Substitutions in a nanobody designed against a bacterial BrnT family toxin

The target was a bacterial BrnT family toxin: MDIELDTEKDAINRAKHGFPLALGLIVLENRVGDVADPREYVSEFGTEYRRLAFGMIGGRLFVCVYTMRGETYRLISVRKANKREQRTWLR

The starting nanobody, numbered sequentially like the target, was: QVQLAESGGGLVQAGGSLRLSCAASGRGFYSILMGWFRQAPGKERDFVAGIRGFGGRTYYADSVKGRFTITRDNYKNTLYLQMDSLKPEDTAVYYCKGEFINLDSYQLVDVWGQGTLVTVSS

The predicted pose of the binder on its target:
Amino acid sequence: MDIELDTEKDAINRAKHGFPLALGLIVLENRVGDVADPREYVSEFGTEYRRLAFGMIGGRLFVCVYTMRGETYRLISVRKANKREQRTWLR
Amino acid sequence: QVQLAESGGGLVQAGGSLRLSCAASGRGFYSILMGWFRQAPGKERDFVAGIRGFGGRTYYADSVKGRFTITRDNYKNTLYLQMDSLKPEDTAVYYCKGEFINLDSYQLVDVWGQGTLVTVSS
């Protein structure tokens, strides 16, 4: 299982959410949910299909947004889950 | 926090073998990447080998490919470097390095060991 951590995306995630993008690795390994993102993303490379993984880190639910390139996980962002997401994935 | 302790260094003849160990201790961390670096006298610290915490993919400097093998024992929380076909050029202080996520702060930390000396005599 290969993971891609882009330096630019890591910098954006640290600035926007306050977390290193590498946190998404823990989310993926410990995911309690993984769903397709229903939104369409049009990038400089065409339509991008993204997924939302939900996983626990240190007692807190996180969300990792990622896309697949073959079998490689390309991490896009990682953040704490909001209240609605917590209600959906935590009991 | 996380602490790293190297062992297994020593004096060995050219063509010989050594196995270095790096024991990780501490609670509340997740390993992203661990590896070995070395510093010869008067030189900069150079990358030797690395292993991902996730997926277990390994990486080697060209100078050690085919001679050195990095492995990790997750049960013992210990990183190993098997060094075979040693050359005098491999003489250096070997340092263990780890990149970790602190599970309470959710931040990356880099941790270095104190080093273990490897001397390869001709």

All structures and binding effects here are model predictions, not experimental findings.

Trial 1. Applied to the starting binder, Tyr30Ile with Tyr106Met was predicted to be highly detrimental, and neither was kept. In CDR1, Tyr30 had rested on target Ile26 and hydrogen-bonded to Glu29. In CDR3, Tyr106 had nestled among target Phe19, Leu23, Ile57 and Phe62, hydrogen-bonding to the Ile57 backbone. Both replacements lacked the ring and hydroxyl, and no reliable complex emerged.

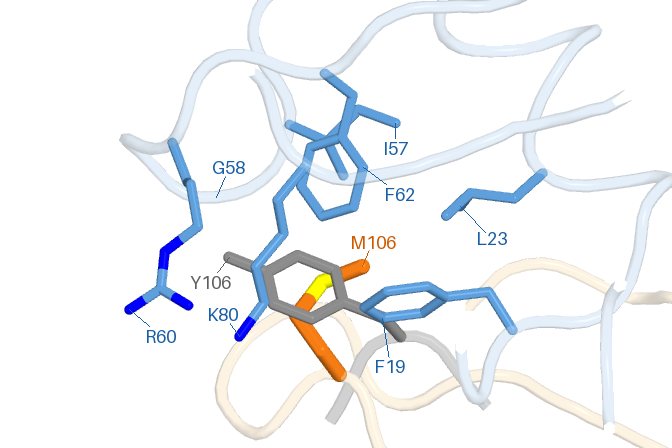
Tyr106Met near target Phe19, Leu23, Ile57 and Phe62, with the old side chain gray, the new one orange and target residues blue. Dashes in these pictures mark polar contacts in a single prediction; the text goes by what most predictions agree on, which may be fewer bonds.

Trial 2. Arg57Leu with Ile101Thr sharply reduced predicted affinity, left the binding mode uncertain and was discarded. Binder Arg57, in CDR2, had made no consistent contact, whereas Ile101, in CDR3, had lain against target Leu23 and Ile26. Small, polar threonine probably suited that greasy surface poorly, although neither substitution was tested alone.

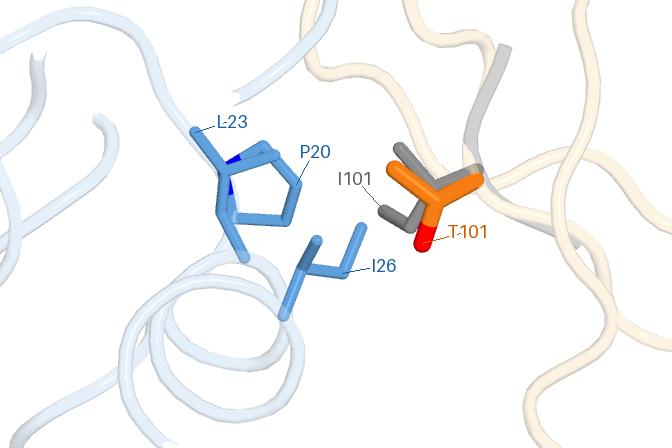
Ile101Thr, overlaid on the earlier pose, near target Leu23 and Ile26.

Trial 3. Modelling placed Tyr30Asn with Leu103Val below the parent sequence, which was retained. Asparagine offered less surface than tyrosine for covering target Ile26, and valine shortened a CDR3 residue that only grazed target Ile26, Ile57 and Gly58. Without a dependable pose, the cause stayed unclear.

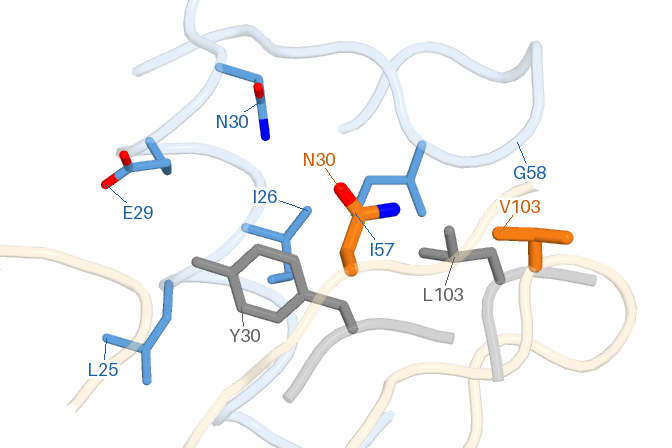
Tyr30Asn and Leu103Val near target Ile26, Glu29, Ile57 and Gly58.

Trial 4. The variant with Gly53Arg and Leu108Glu was predicted to bind more tightly and became the parent sequence. In CDR2, Arg53 formed a salt bridge with target Glu29, where glycine had offered nothing. In CDR3, Glu108 kept leucine's contact with target Pro20 and added a salt bridge to Arg14. Binder Arg52 also paired with target Asp2, and binder Phe54 reached Leu28. Complementary charges plausibly drove the gain.

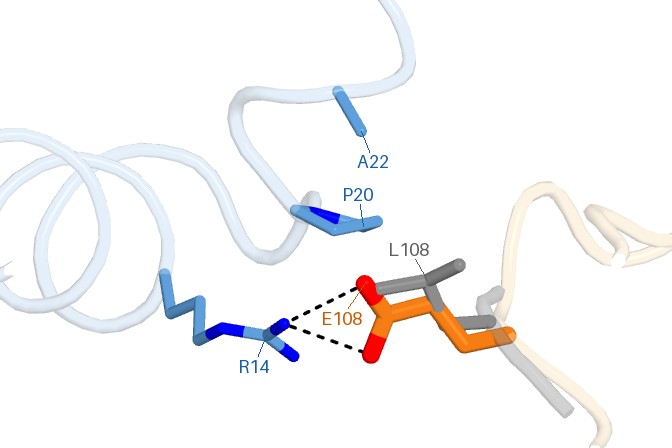
Leu108Glu near target Arg14, Pro20 and Ala22.

Trial 5. Tyr106Trp with Glu108Trp was predicted to be very damaging to binding and was dropped. No trustworthy pose was found. Tryptophan at 108 could not replace the salt bridge to target Arg14, and at 106 it may have been too bulky for tyrosine's niche.

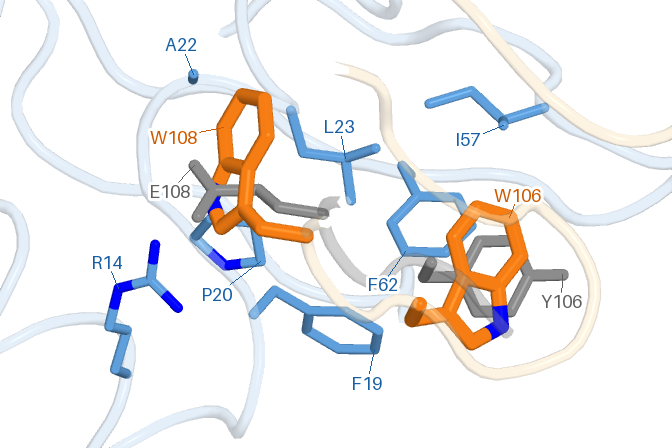
Tyr106Trp and Glu108Trp near target Arg14, Phe19, Pro20, Leu23 and Phe62.

Trial 6. Leu103Arg with Glu108Arg greatly lowered computed affinity, so the parent sequence stood. The complex could not be placed reliably. Arg108 would have faced target Arg14 with a like charge, while Arg103 would have brought charge near the nonpolar target Ile26 and Ile57. Either could have been unfavorable.

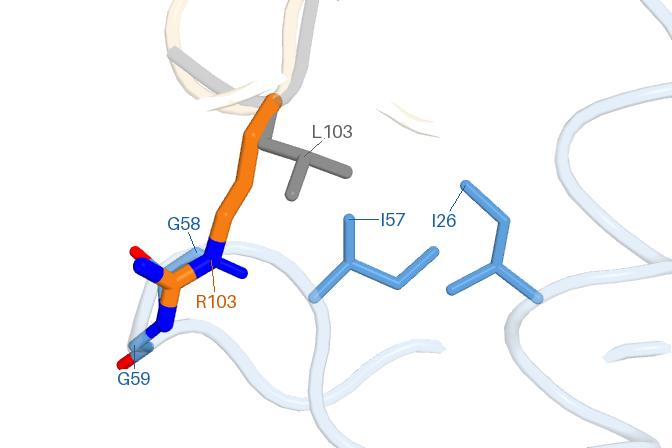
Leu103Arg, overlaid on the earlier pose, near target Ile26, Ile57 and Gly58.

Trial 7. Predictions put Tyr30Ile with Gly55Tyr behind the parent sequence, and the pair was set aside. Ile30 still touched target Ile26 but lost both the packing and the hydrogen bond with Glu29, a likely cost. In CDR2, Tyr55 leaned on target Met1, which glycine had only brushed, while binder Phe54 lost that contact. New packing by binder Ile32 on Ile26 and Arg53 on Glu29 apparently did not compensate.

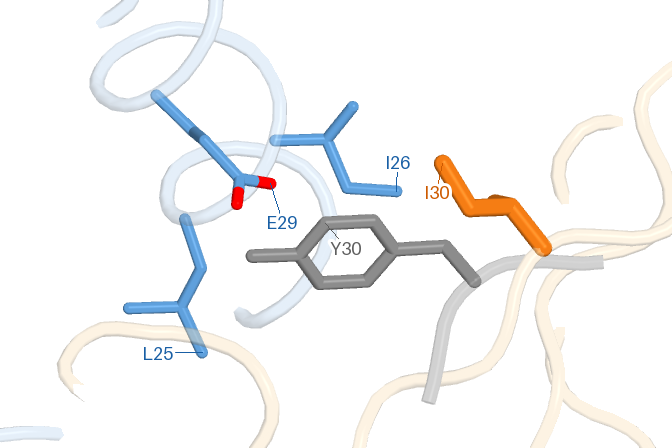
Tyr30Ile near target Leu25, Ile26 and Glu29.

Trial 8. The Gly55Trp variant was expected to bind about as tightly as the parent sequence and was not adopted. Tryptophan covered target Met1 and Ile3, and binder Ile32 gained a contact with Leu25, but binder Phe54 again gave up Met1. The large ring seemed to redistribute packing more than improve it.

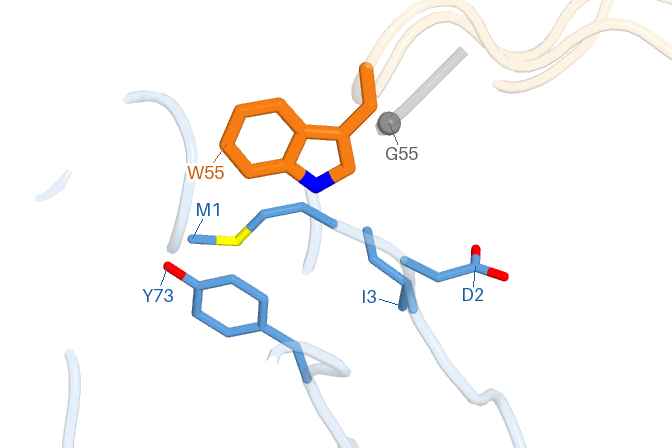
Gly55Trp near target Met1, Asp2, Ile3 and Tyr73.

Trial 9. On its own, Tyr106Val was predicted to be severely detrimental, gave no credible pose and was rejected. Valine was hydrophobic, but presumably too short to span target Phe19, Leu23, Ile57 and Phe62, and its side chain could not hydrogen-bond to the Ile57 backbone. This isolated Tyr106 as important.

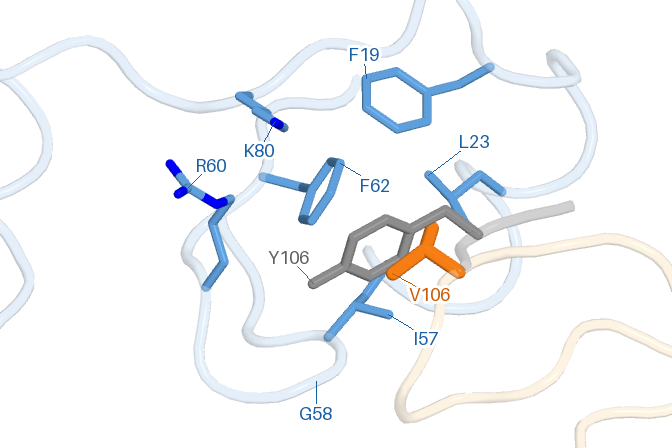
Tyr106Val near target Phe19, Leu23, Ile57 and Phe62.

Trial 10. The Phe54Leu substitution enhanced predicted affinity and was carried forward. In CDR2, phenylalanine had contacted target Met1, Ile3, Leu25, Leu28 and Tyr73. Leucine kept the first three and exchanged the others for Glu29, while binder Arg52 lost its salt bridge to Asp2. Those losses made the gain hard to explain, though a smaller aliphatic side chain may have fitted more comfortably.

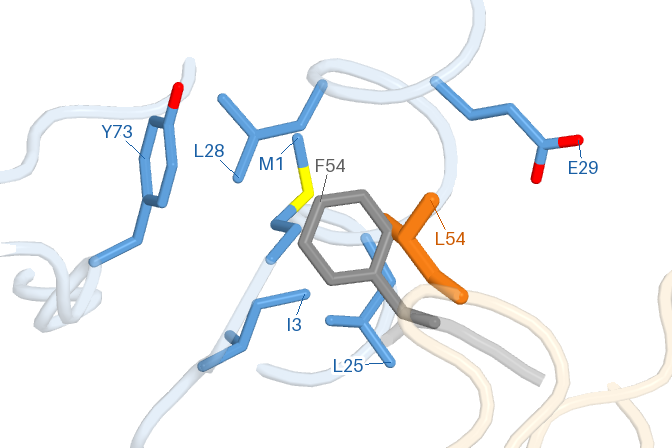
Phe54Leu near target Met1, Ile3, Leu25, Leu28, Glu29 and Tyr73.

Trial 11. Modelling ranked Arg53Ser far below the parent sequence, so arginine stayed. Short, uncharged serine lost the salt bridge to target Glu29 and found no other steady partner. This suggested that Arg53 had contributed to the gain in trial 4.

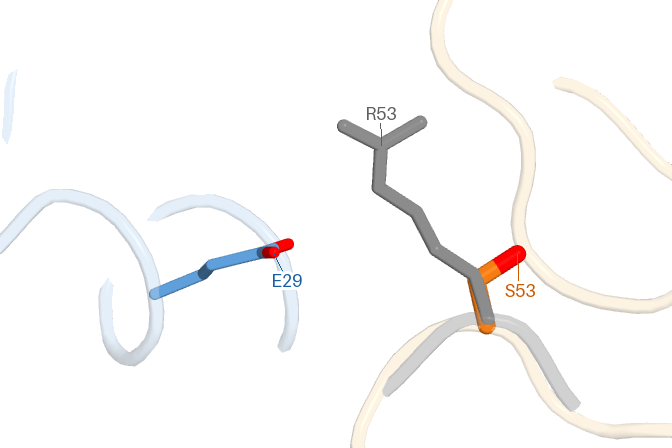
Arg53Ser near target Glu29.

Trial 12. The Gly55Ile variant was predicted to bind much less tightly and was abandoned. Glycine had only skimmed target Met1, and isoleucine yielded no convincing pose. Because tryptophan had been tolerated, size alone seemed an unlikely cause. Branching next to the backbone may have strained the loop.

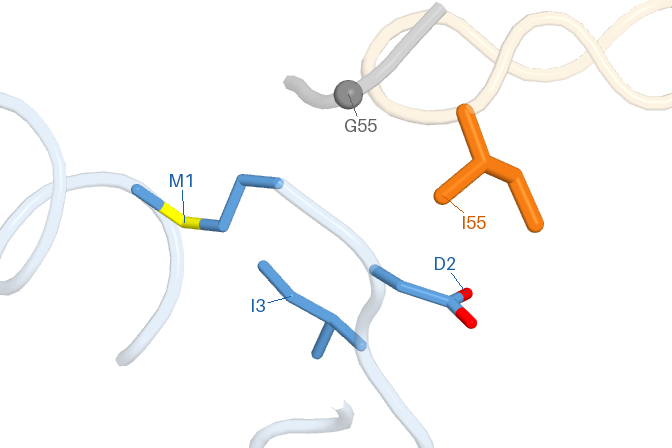
Gly55Ile near target Met1, Asp2 and Ile3.

Trial 13. Leu54His was predicted to be detrimental to binding, and leucine was retained. Histidine still met target Ile3, Leu25 and Glu29 but lost Met1, while binder Ile101 picked up Ala22. A polar ring was probably a poorer match for this largely hydrophobic patch.

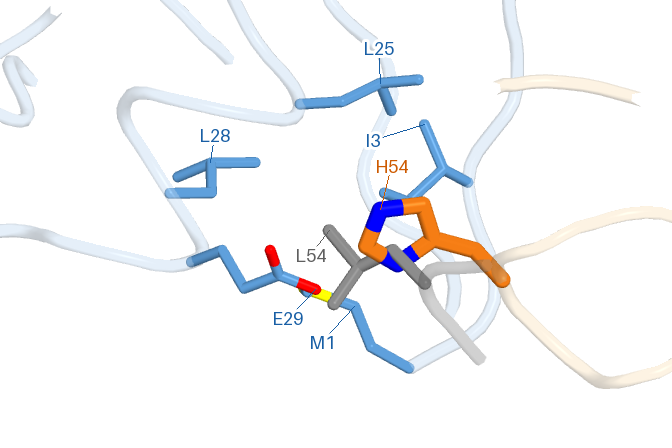
Leu54His near target Met1, Ile3, Leu25 and Glu29.

Trial 14. The Gly55Arg substitution strongly reduced computed affinity and was not kept. Arginine traded glycine's faint contact with target Met1 for an equally faint one with Asp2, forming no salt bridge. Binder Ile101 again reached Ala22. These small changes did not explain so large a loss.

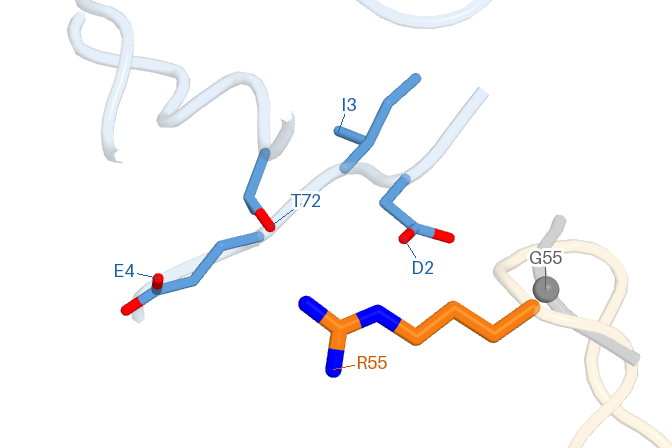
Gly55Arg near target Asp2, Ile3, Glu4 and Thr72, with the old binder overlaid on the new pose.

Trial 15. Predictions placed Val109Tyr above the parent sequence, which it replaced. Neither side chain at this CDR3 position steadily touched the target. Elsewhere, binder Tyr30 gained contact with target Leu25 and binder Ile101 with Ala22, while binder Gln107 lost a hydrogen bond to the target's Gly18 backbone. The benefit was presumably indirect, perhaps through loop shape.

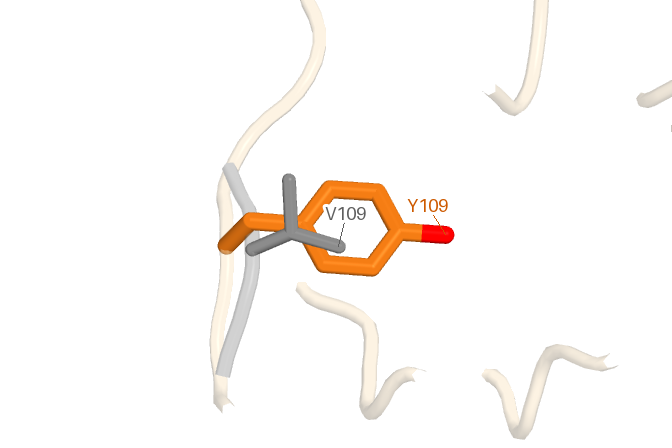
Val109Tyr, with no target residue close enough to be drawn.

Trial 16. The Arg57Lys variant was expected to bind about as well as the parent sequence, which remained unchanged. Binder Arg57 had by then formed a salt bridge with target Asp2, whereas lysine only just reached it. Keeping a positive charge nearby may have sufficed, or the bridge may have contributed little.

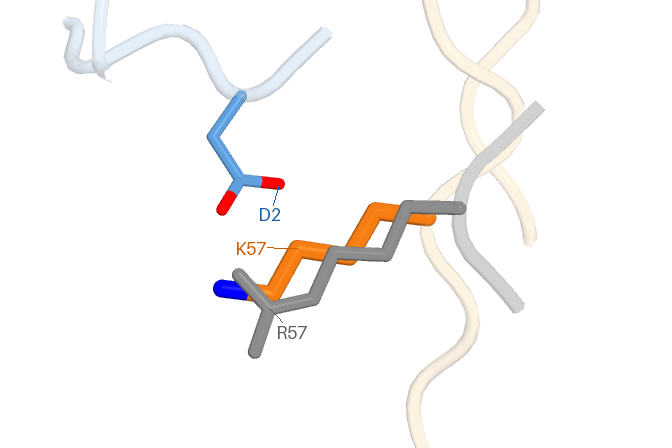
Arg57Lys near target Asp2.

Trial 17. Together, Arg52Ile and Gly55Trp were predicted to be highly detrimental, and both were discarded. Ile52 lost arginine's hydrogen bond to the backbone of target Ile3. Trp55 covered target Met1, Ile3 and Tyr73, while binder Leu54 shifted from Met1 to Leu28 and several other contacts rearranged. Since Gly55Trp had been neutral in an earlier parent sequence, losing Arg52 was the likelier cause.

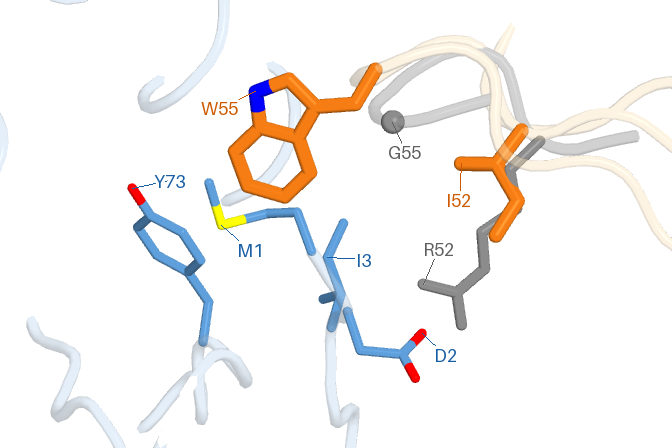
Arg52Ile and Gly55Trp near target Met1, Asp2, Ile3 and Tyr73.

Trial 18. Tyr30Trp with Glu99Asn enhanced predicted affinity, and both were kept. Tryptophan preserved tyrosine's contacts with target Leu25 and Ile26 and the hydrogen bond to Glu29, and also lay against Glu29. Target Ala22 switched partners from binder Ile101 to Ile32. Position 99, in CDR3, made no steady contact before or after. The broader ring offered a plausible explanation, but removing the charge at 99 could also have helped.

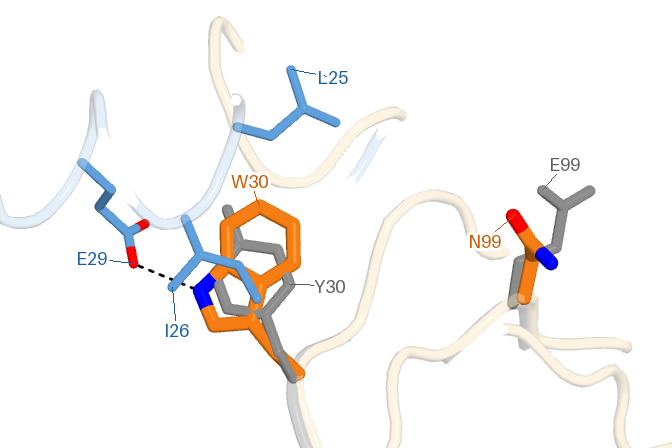
Tyr30Trp and Glu99Asn near target Leu25, Ile26 and Glu29.

The best design carried Tyr30Trp, Gly53Arg, Phe54Leu, Glu99Asn, Leu108Glu and Val109Tyr. It had a confidently modelled interface and was predicted to bind far better than the starting nanobody.

Its sequence was: QVQLAESGGGLVQAGGSLRLSCAASGRGFWSILMGWFRQAPGKERDFVAGIRRLGGRTYYADSVKGRFTITRDNYKNTLYLQMDSLKPEDTAVYYCKGNFINLDSYQEYDVWGQGTLVTVSS

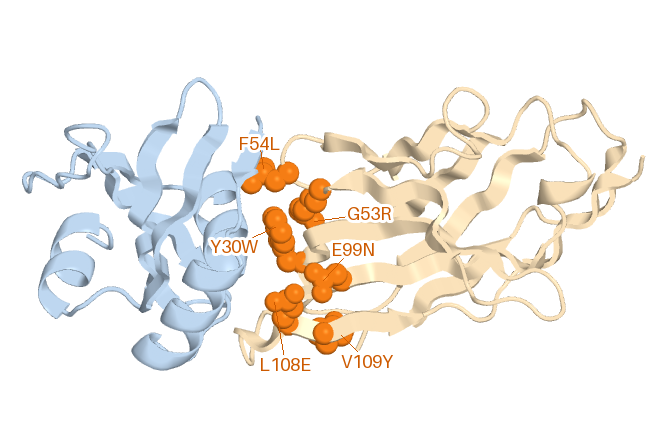
The final complex, with the target pale blue, the binder pale orange and side chains that differ from the start shown as orange spheres.

Overall, the predictions favored hydrophobic coverage of the target's helical residues Ala22, Leu23, Leu25 and Ile26 and their neighbors. On the binder, that meant tyrosine at 106, reaching the target's Ile57 backbone, a large aromatic at 30 able to hydrogen-bond to target Glu29, and aliphatic side chains at 54 and probably 101. They also favored complementary polar partners: binder Arg53 for target Glu29, Glu108 for Arg14, and Arg52 for the Ile3 backbone. Arginine or lysine served at binder 57, near target Asp2, and Tyr109 appeared to help indirectly.

The predictions disfavored shortening binder Tyr106 or Arg53, putting histidine at 54, and replacing Gly55 with isoleucine or arginine. On evidence from paired substitutions only, they also argued against losing the ring at 30, arginine at 52, isoleucine at 101 or the negative charge at 108.